The target was a DUF4279 domain-containing protein from Pseudomonadota: MIDELRLSVLLRGEMFSPKEAENITGLRLQDKLELGEISPRGRYRGKPIPYGTAQLEVPAEIPYDDRLMWIVRALEVNLKQLYECGAEETRVYAGYFYKDQCNFGFSKEELSAIAKLNIDFDISCYDMSDEDEE

The starting binder was a nanobody: EVQLVESGGGVVQPGGSLRLSCAASGSIFDVSSMYWYRQAAGIERELIATISSRGRADYVDSVKGRFTISRDNSENTMYLQMNSLRAEDTGLYYCAAFSLVGSTFSKYWGQGTLVTVSS

The predicted pose of the binder on its target:
């Protein structure tokens, strides 16, 4: 895995129901938890989670430089309904996996499009130069 | 809705070349990445090349250095230049694209164009 941009959208809220969101929007969500379900991960592992949460993951076959616009297009149609389902904490996570030099960027068109969604955008860069280490 | 039509297939000798085209019609605004797949008889359809909306290409190892994918966004057309063809390249070649229809992304497929590499 060399130089890869992985994108997903975190959807979360005390009143958020991932199952309802899928029904209303038609989106296919991952890592779904309803309020009160026993969490398999994170700080609430083994405990009832105090909110609903899910992720919208970009399909792996989408080339990395199309992944941001994939998210923008999916959210442009659905974000209002996701908020109405209670997904008030909505953000995009970008994980960029690289070797040697971290060089990536977004076009002015991509930046304008994501900005219109008015959501947080988090980026983490992961140096994979040592992936051959024991 | 997006419609994809392939062309350019035919019969060619080993070592020869062909250029495939895939014309996309419909709502091009919704088309992002495009793909070439191939299917040999009795085998699952396999992805062989990918091109992003910005022209970044990626290939499976079996075709790297021999095949070149490209696209012309002004003509809504994708191409596959196939050089140094081998018998194992024989098969039905499909183009594909992702498009947003309503709130759901769908992968759209062409009907395929046949490539036969034989002496």

The site was largely helical. It offered the hydrophobic side chains of Met69, Trp70, Ala74 and Val77 among charged ones, including Asp65, Asp66, Arg73 and Glu110, while an adjoining loop supplied Glu61, Ile62 and Pro63. Residues are numbered sequentially along each chain, not by an antibody scheme. However plausible, all structures and binding effects here were computed, not measured.

Each mutant was built on the best design so far, called the template. The first carried S53K in CDR2 and F105M in CDR3. The starting nanobody could not be placed reliably on the target, so its residues had no assignable partners. The predicted binding outlook was negative. The mutant could not be placed either, leaving the loss unexplained.

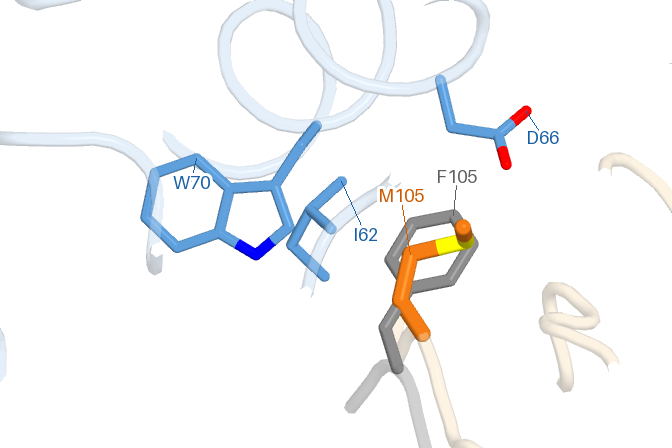
The F105M swap near target Ile62, Asp66 and Trp70, with the old side chain gray, the new one orange and target residues blue. Here and below, any dashes link polar atoms that lie close in one sampled model; the discussion ignores those that don't recur across predictions.

R54M removed a positive charge from CDR2, and its companion S103T added a methyl group in CDR3. In the prediction, this mutant came out behind the template. Its position on the target was uncertain, so no contact could be blamed.

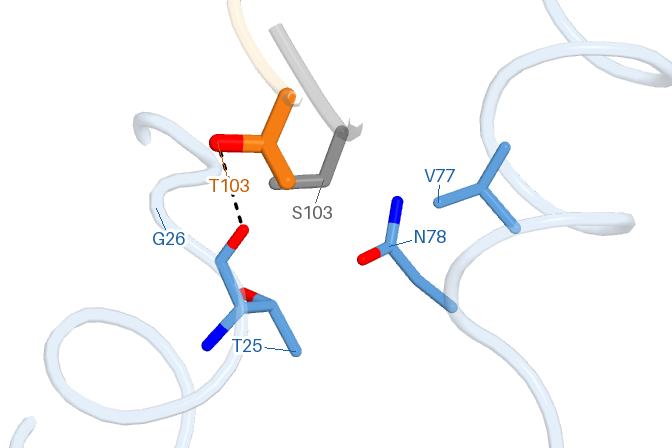
The S103T swap with target Thr25, Gly26, Val77 and Asn78.

S52R and R56K, both in CDR2, replaced a small hydroxyl side chain with a long cation and exchanged one basic residue for another. The computed verdict was impaired binding, again without a dependable structure to say why.

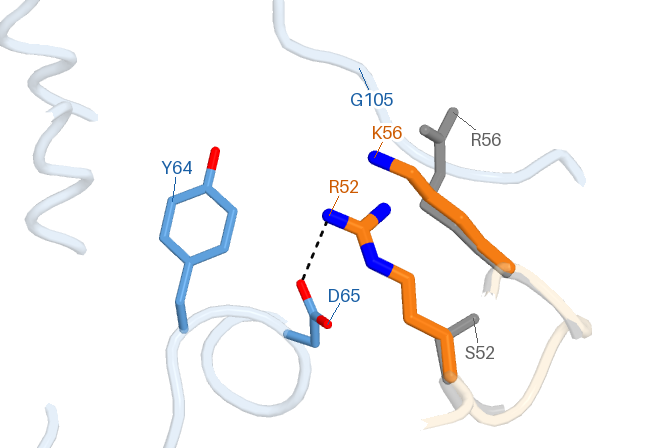
The S52R and R56K swaps with target Tyr64, Asp65 and Gly105.

S52T added a methyl branch in CDR2, while F98Y put a hydroxyl on a CDR3 ring. Predicted binding decreased. Both swaps were conservative, and the uncertain model could not show which was costly.

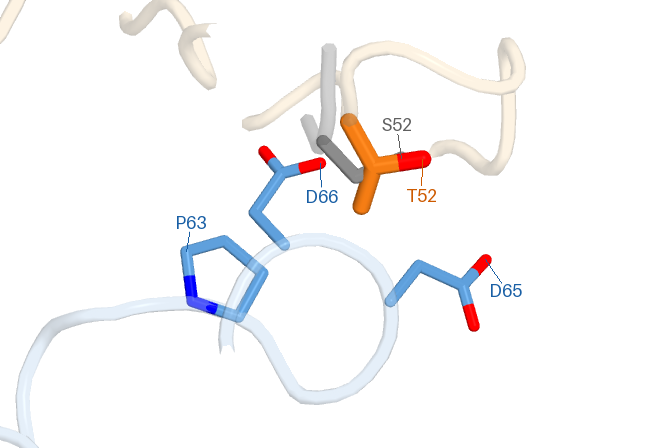
The S52T swap with target Pro63, Asp65 and Asp66.

D30S took a negative charge out of CDR1, and F105Y made a CDR3 ring more polar. The mutant was expected to be less able to bind. With no settled placement, it offered no structural explanation, and the starting sequence remained the template.

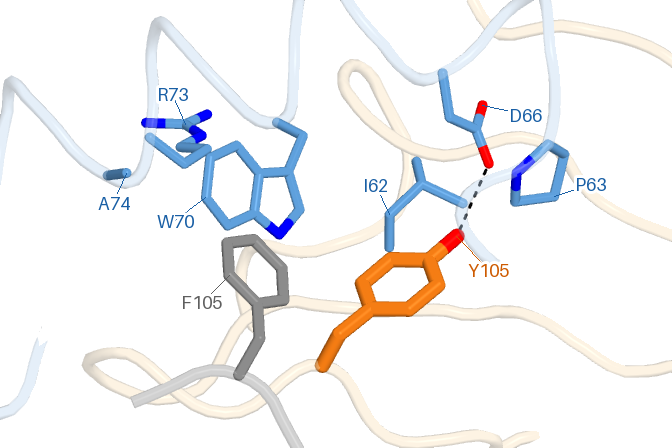
The F105Y swap amid target Ile62, Asp66, Trp70 and Arg73.

S32L, made alone, exchanged a small polar serine in CDR1 for a branched hydrocarbon. It made predicted binding far stronger. The nanobody now took up a well-defined position, with Leu32 nestled against target Asp66, Met69 and Trp70. Leucine probably anchored it by covering nonpolar helix surface that serine was too short and polar to bury. This mutant became the template.

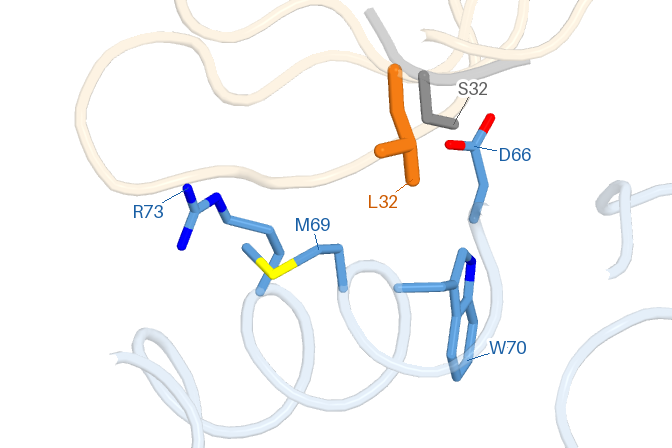
The S32L swap with target Asp66, Met69, Trp70 and Arg73.

On that template, S52T was paired with R56S. The binder's Ser52 had rested against target Pro63 and hydrogen-bonded to Asp65, which its Arg56 only grazed. The modelled outlook for binding was strongly negative. The complex lost its defined arrangement. Threonine's branch may have crowded a snug spot, or losing arginine may have reduced attraction to an acidic patch.

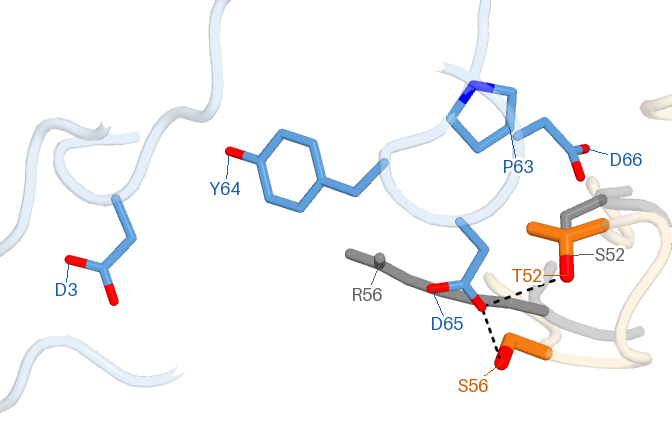
The S52T and R56S swaps near target Pro63, Tyr64, Asp65 and Asp66.

T50N and R54A changed the CDR2 residues Thr50, which lay against target Pro63, and Arg54, which leaned on target Asp65. The mutant was predicted to fall far behind the template. No new contacts could be trusted. Asparagine is a more polar neighbor for a proline ring, and alanine lacks arginine's reach and charge, so either swap could have contributed.

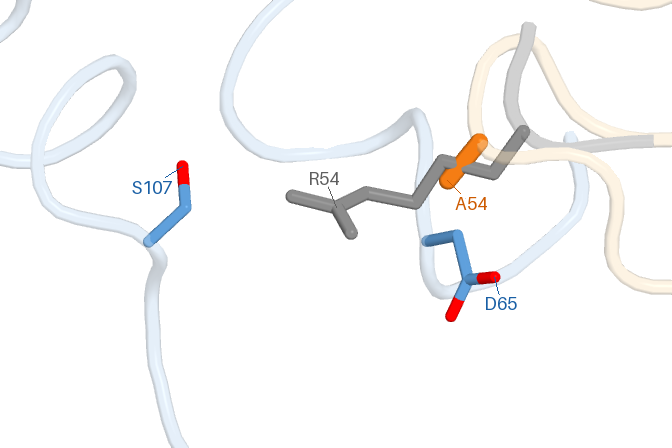
The R54A swap with target Asp65 and Ser107.

T50G removed the side chain that met target Pro63, while K107Y replaced a CDR3 lysine that formed a salt bridge with target Glu61. The computed verdict was severe impairment. The binder no longer had a reliable placement, plausibly because it had given up both packing and charge pairing along the same target loop.

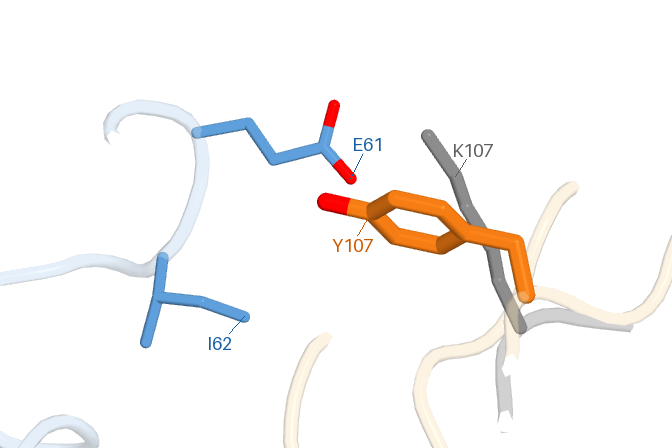
The K107Y swap with target Glu61 and Ile62.

Y35R and S53R introduced arginines into CDR1 and CDR2. Tyr35 had pressed against target Glu61 and hydrogen-bonded to its backbone, and Ser53 had bonded to target Asp66 through both backbone and side chain. Predicted binding dropped sharply, and the orientation became uncertain. Nearby acids did not guarantee a home for arginine, perhaps because these hydrogen bonds depended on the original shapes.

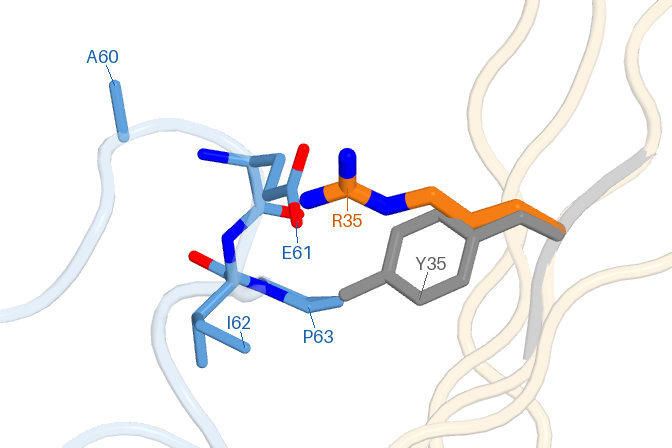
The Y35R swap with target Ala60, Glu61, Ile62 and Pro63.

R56M and F105V replaced the arginine that brushed target Asp65 and the phenylalanine that lay across target Trp70 and Arg73. The resulting nanobody was expected to be much less able to bind. Met56 packed against Asp65 as the binder's Arg54 let go of it, and Val105 reached only Trp70. The binder's Leu100 picked up Arg73, and its Ser103 bonded to the backbone of target Thr25, apparently without compensating. Losing the broad ring was a likely cost, though it could not be separated from losing the charge at 56.

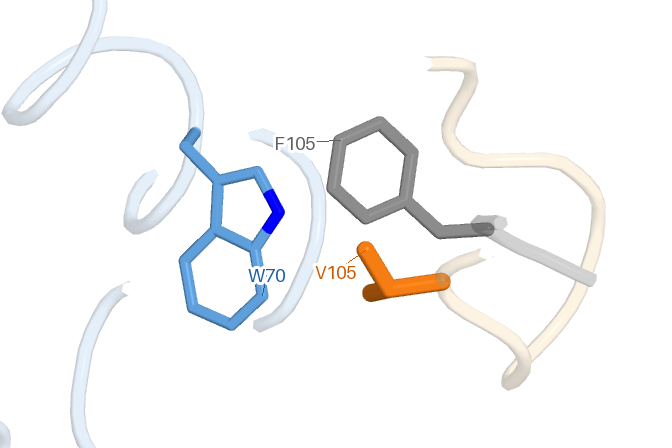
The F105V swap with target Trp70.

F98E and S103R were made in CDR3, on a template still carrying only S32L. Phe98 had contacted target Glu61, Ile62 and Trp70, whereas Ser103 scarcely reached target Val77. The prediction put this mutant ahead, and both swaps were carried forward. Arg103 lay against target Thr25 and Gln81 and hydrogen-bonded to Asn78, Gln81 and the backbone of Val77. Glu98 kept the Ile62 contact but lost Trp70 and brought its negative charge close to Glu61. Elsewhere in the binder, Arg56, Leu100 and Thr104 gained packing, while Tyr35 and Arg54 lost some. The arginine's reach probably outweighed an awkward glutamate, although neither swap was tried alone.

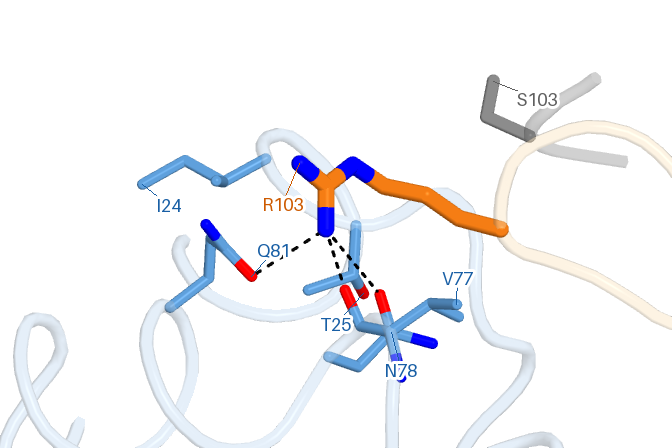
The S103R swap near target Thr25, Val77, Asn78 and Gln81.

S33L enlarged a CDR1 serine that sat against target Pro63, and R54Y replaced an arginine that now only skimmed target Asp65, Asp66 and Ser107. The predicted binding outlook was decidedly poor, far below the template's. The mutant had no dependable orientation. One possibility was that leucine needed more room than the proline left it.

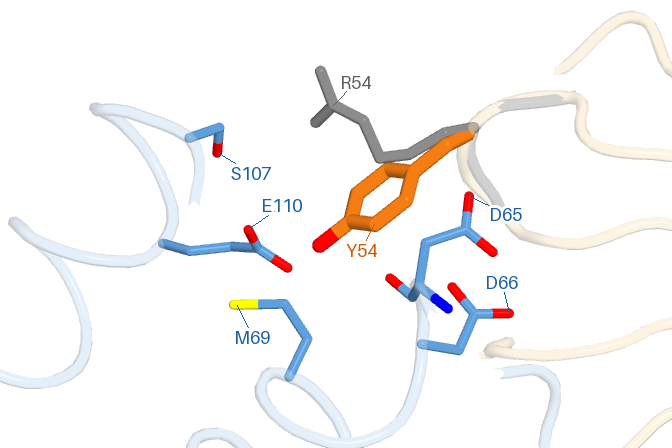
The R54Y swap with target Asp65, Asp66, Met69, Ser107 and Glu110.

R54Y was then combined with F29N, which replaced a CDR1 phenylalanine that had no lasting contact with the target. This mutant was computed to bind about level with the template, which was retained. Asn29 also found no steady partner, while Tyr54 packed against target Asp65 and Glu110 and hydrogen-bonded to the latter. Tyrosine therefore seemed tolerable at 54, pointing to S33L as the likelier problem in the preceding mutant.

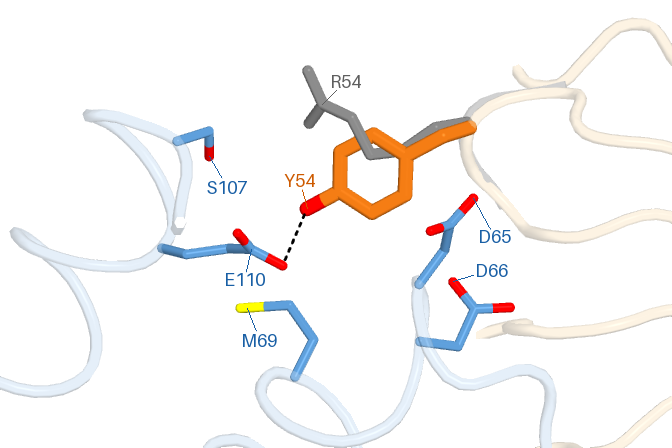
The R54Y swap near target Asp65, Met69, Ser107 and Glu110.

E98W and S99I changed neighbors in CDR3. Glu98 had touched target Ile62 while sitting near the like charge of Glu61, and Ser99 had no consistent partner. The computed verdict was improved binding, and both swaps were kept. Trp98 packed against target Ile62 and Trp70 and hydrogen-bonded to Glu61, while Ile99 made no steady contact. The binder's Tyr35 and Lys107 closed in on Glu61, though its Arg103 lost contacts with target Thr25, Asn78 and Gln81. The indole probably helped by restoring aromatic packing and replacing repulsion with a hydrogen bond, but Ile99 may also have shaped the loop.

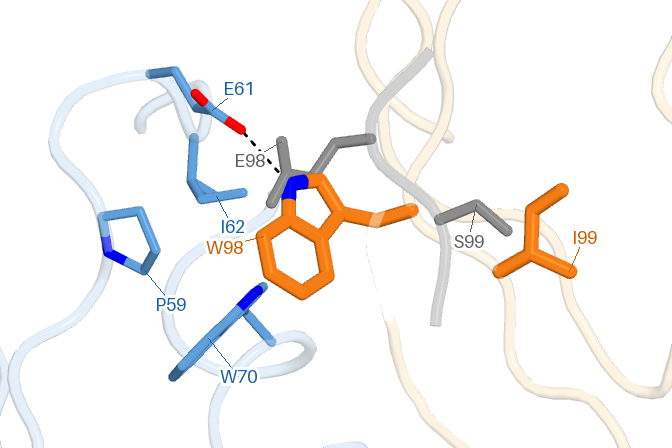
The E98W and S99I swaps with target Pro59, Glu61, Ile62 and Trp70.

That mutant was the best overall, differing from the start by S32L, F98W, S99I and S103R. It had a confidently modelled interface and was predicted to bind far better than the starting nanobody.

Its sequence was: EVQLVESGGGVVQPGGSLRLSCAASGSIFDVLSMYWYRQAAGIERELIATISSRGRADYVDSVKGRFTISRDNSENTMYLQMNSLRAEDTGLYYCAAWILVGRTFSKYWGQGTLVTVSS

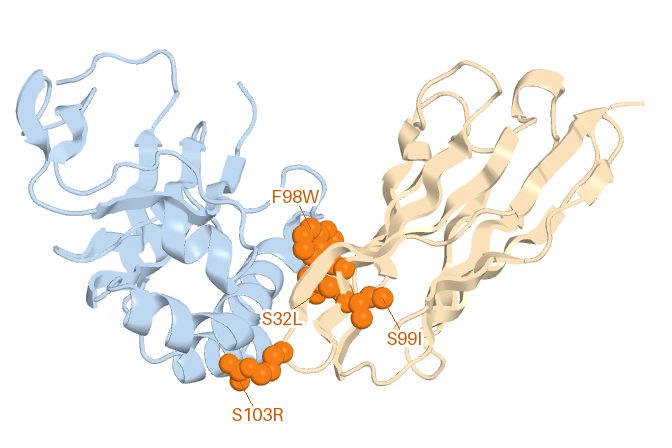
The whole final complex, with the target pale blue, the binder pale orange and side chains that differ from the start as orange spheres.

The predictions favored a binder that surrounded target Trp70 with substantial hydrophobic side chains: leucine at 32, tryptophan at 98 and phenylalanine at 105. Leu32 had the clearest support, being the only swap made alone. Beside this core, target Arg73 was held by packing from the binder's Leu100 and Phe105 and by a salt bridge from its Asp30.

Around the core, the models favored precisely placed polar groups. The binder's compact Ser33, Thr50 and Ser52 fitted against target Pro63, and its Ser52 and Ser53 hydrogen-bonded to target Asp65 and Asp66, respectively. Target Glu61 was met by the binder's Tyr35, Trp98 and Lys107. In the final model, binder Arg56 formed a salt bridge with target Asp65, as did binder Arg54 with target Glu110, although tyrosine appeared acceptable at 54. Arginine at 103 accompanied a gain but was not among the main contacts at the end, so its value was less certain.

The predictions disfavored mutants that enlarged the serines at 33, 52 or 53, replaced Thr50 or Phe105, or gave up Asp30, Tyr35, Arg56 or Lys107. Those swaps all came in pairs, so each is a reason for caution rather than an established cause of weaker predicted binding.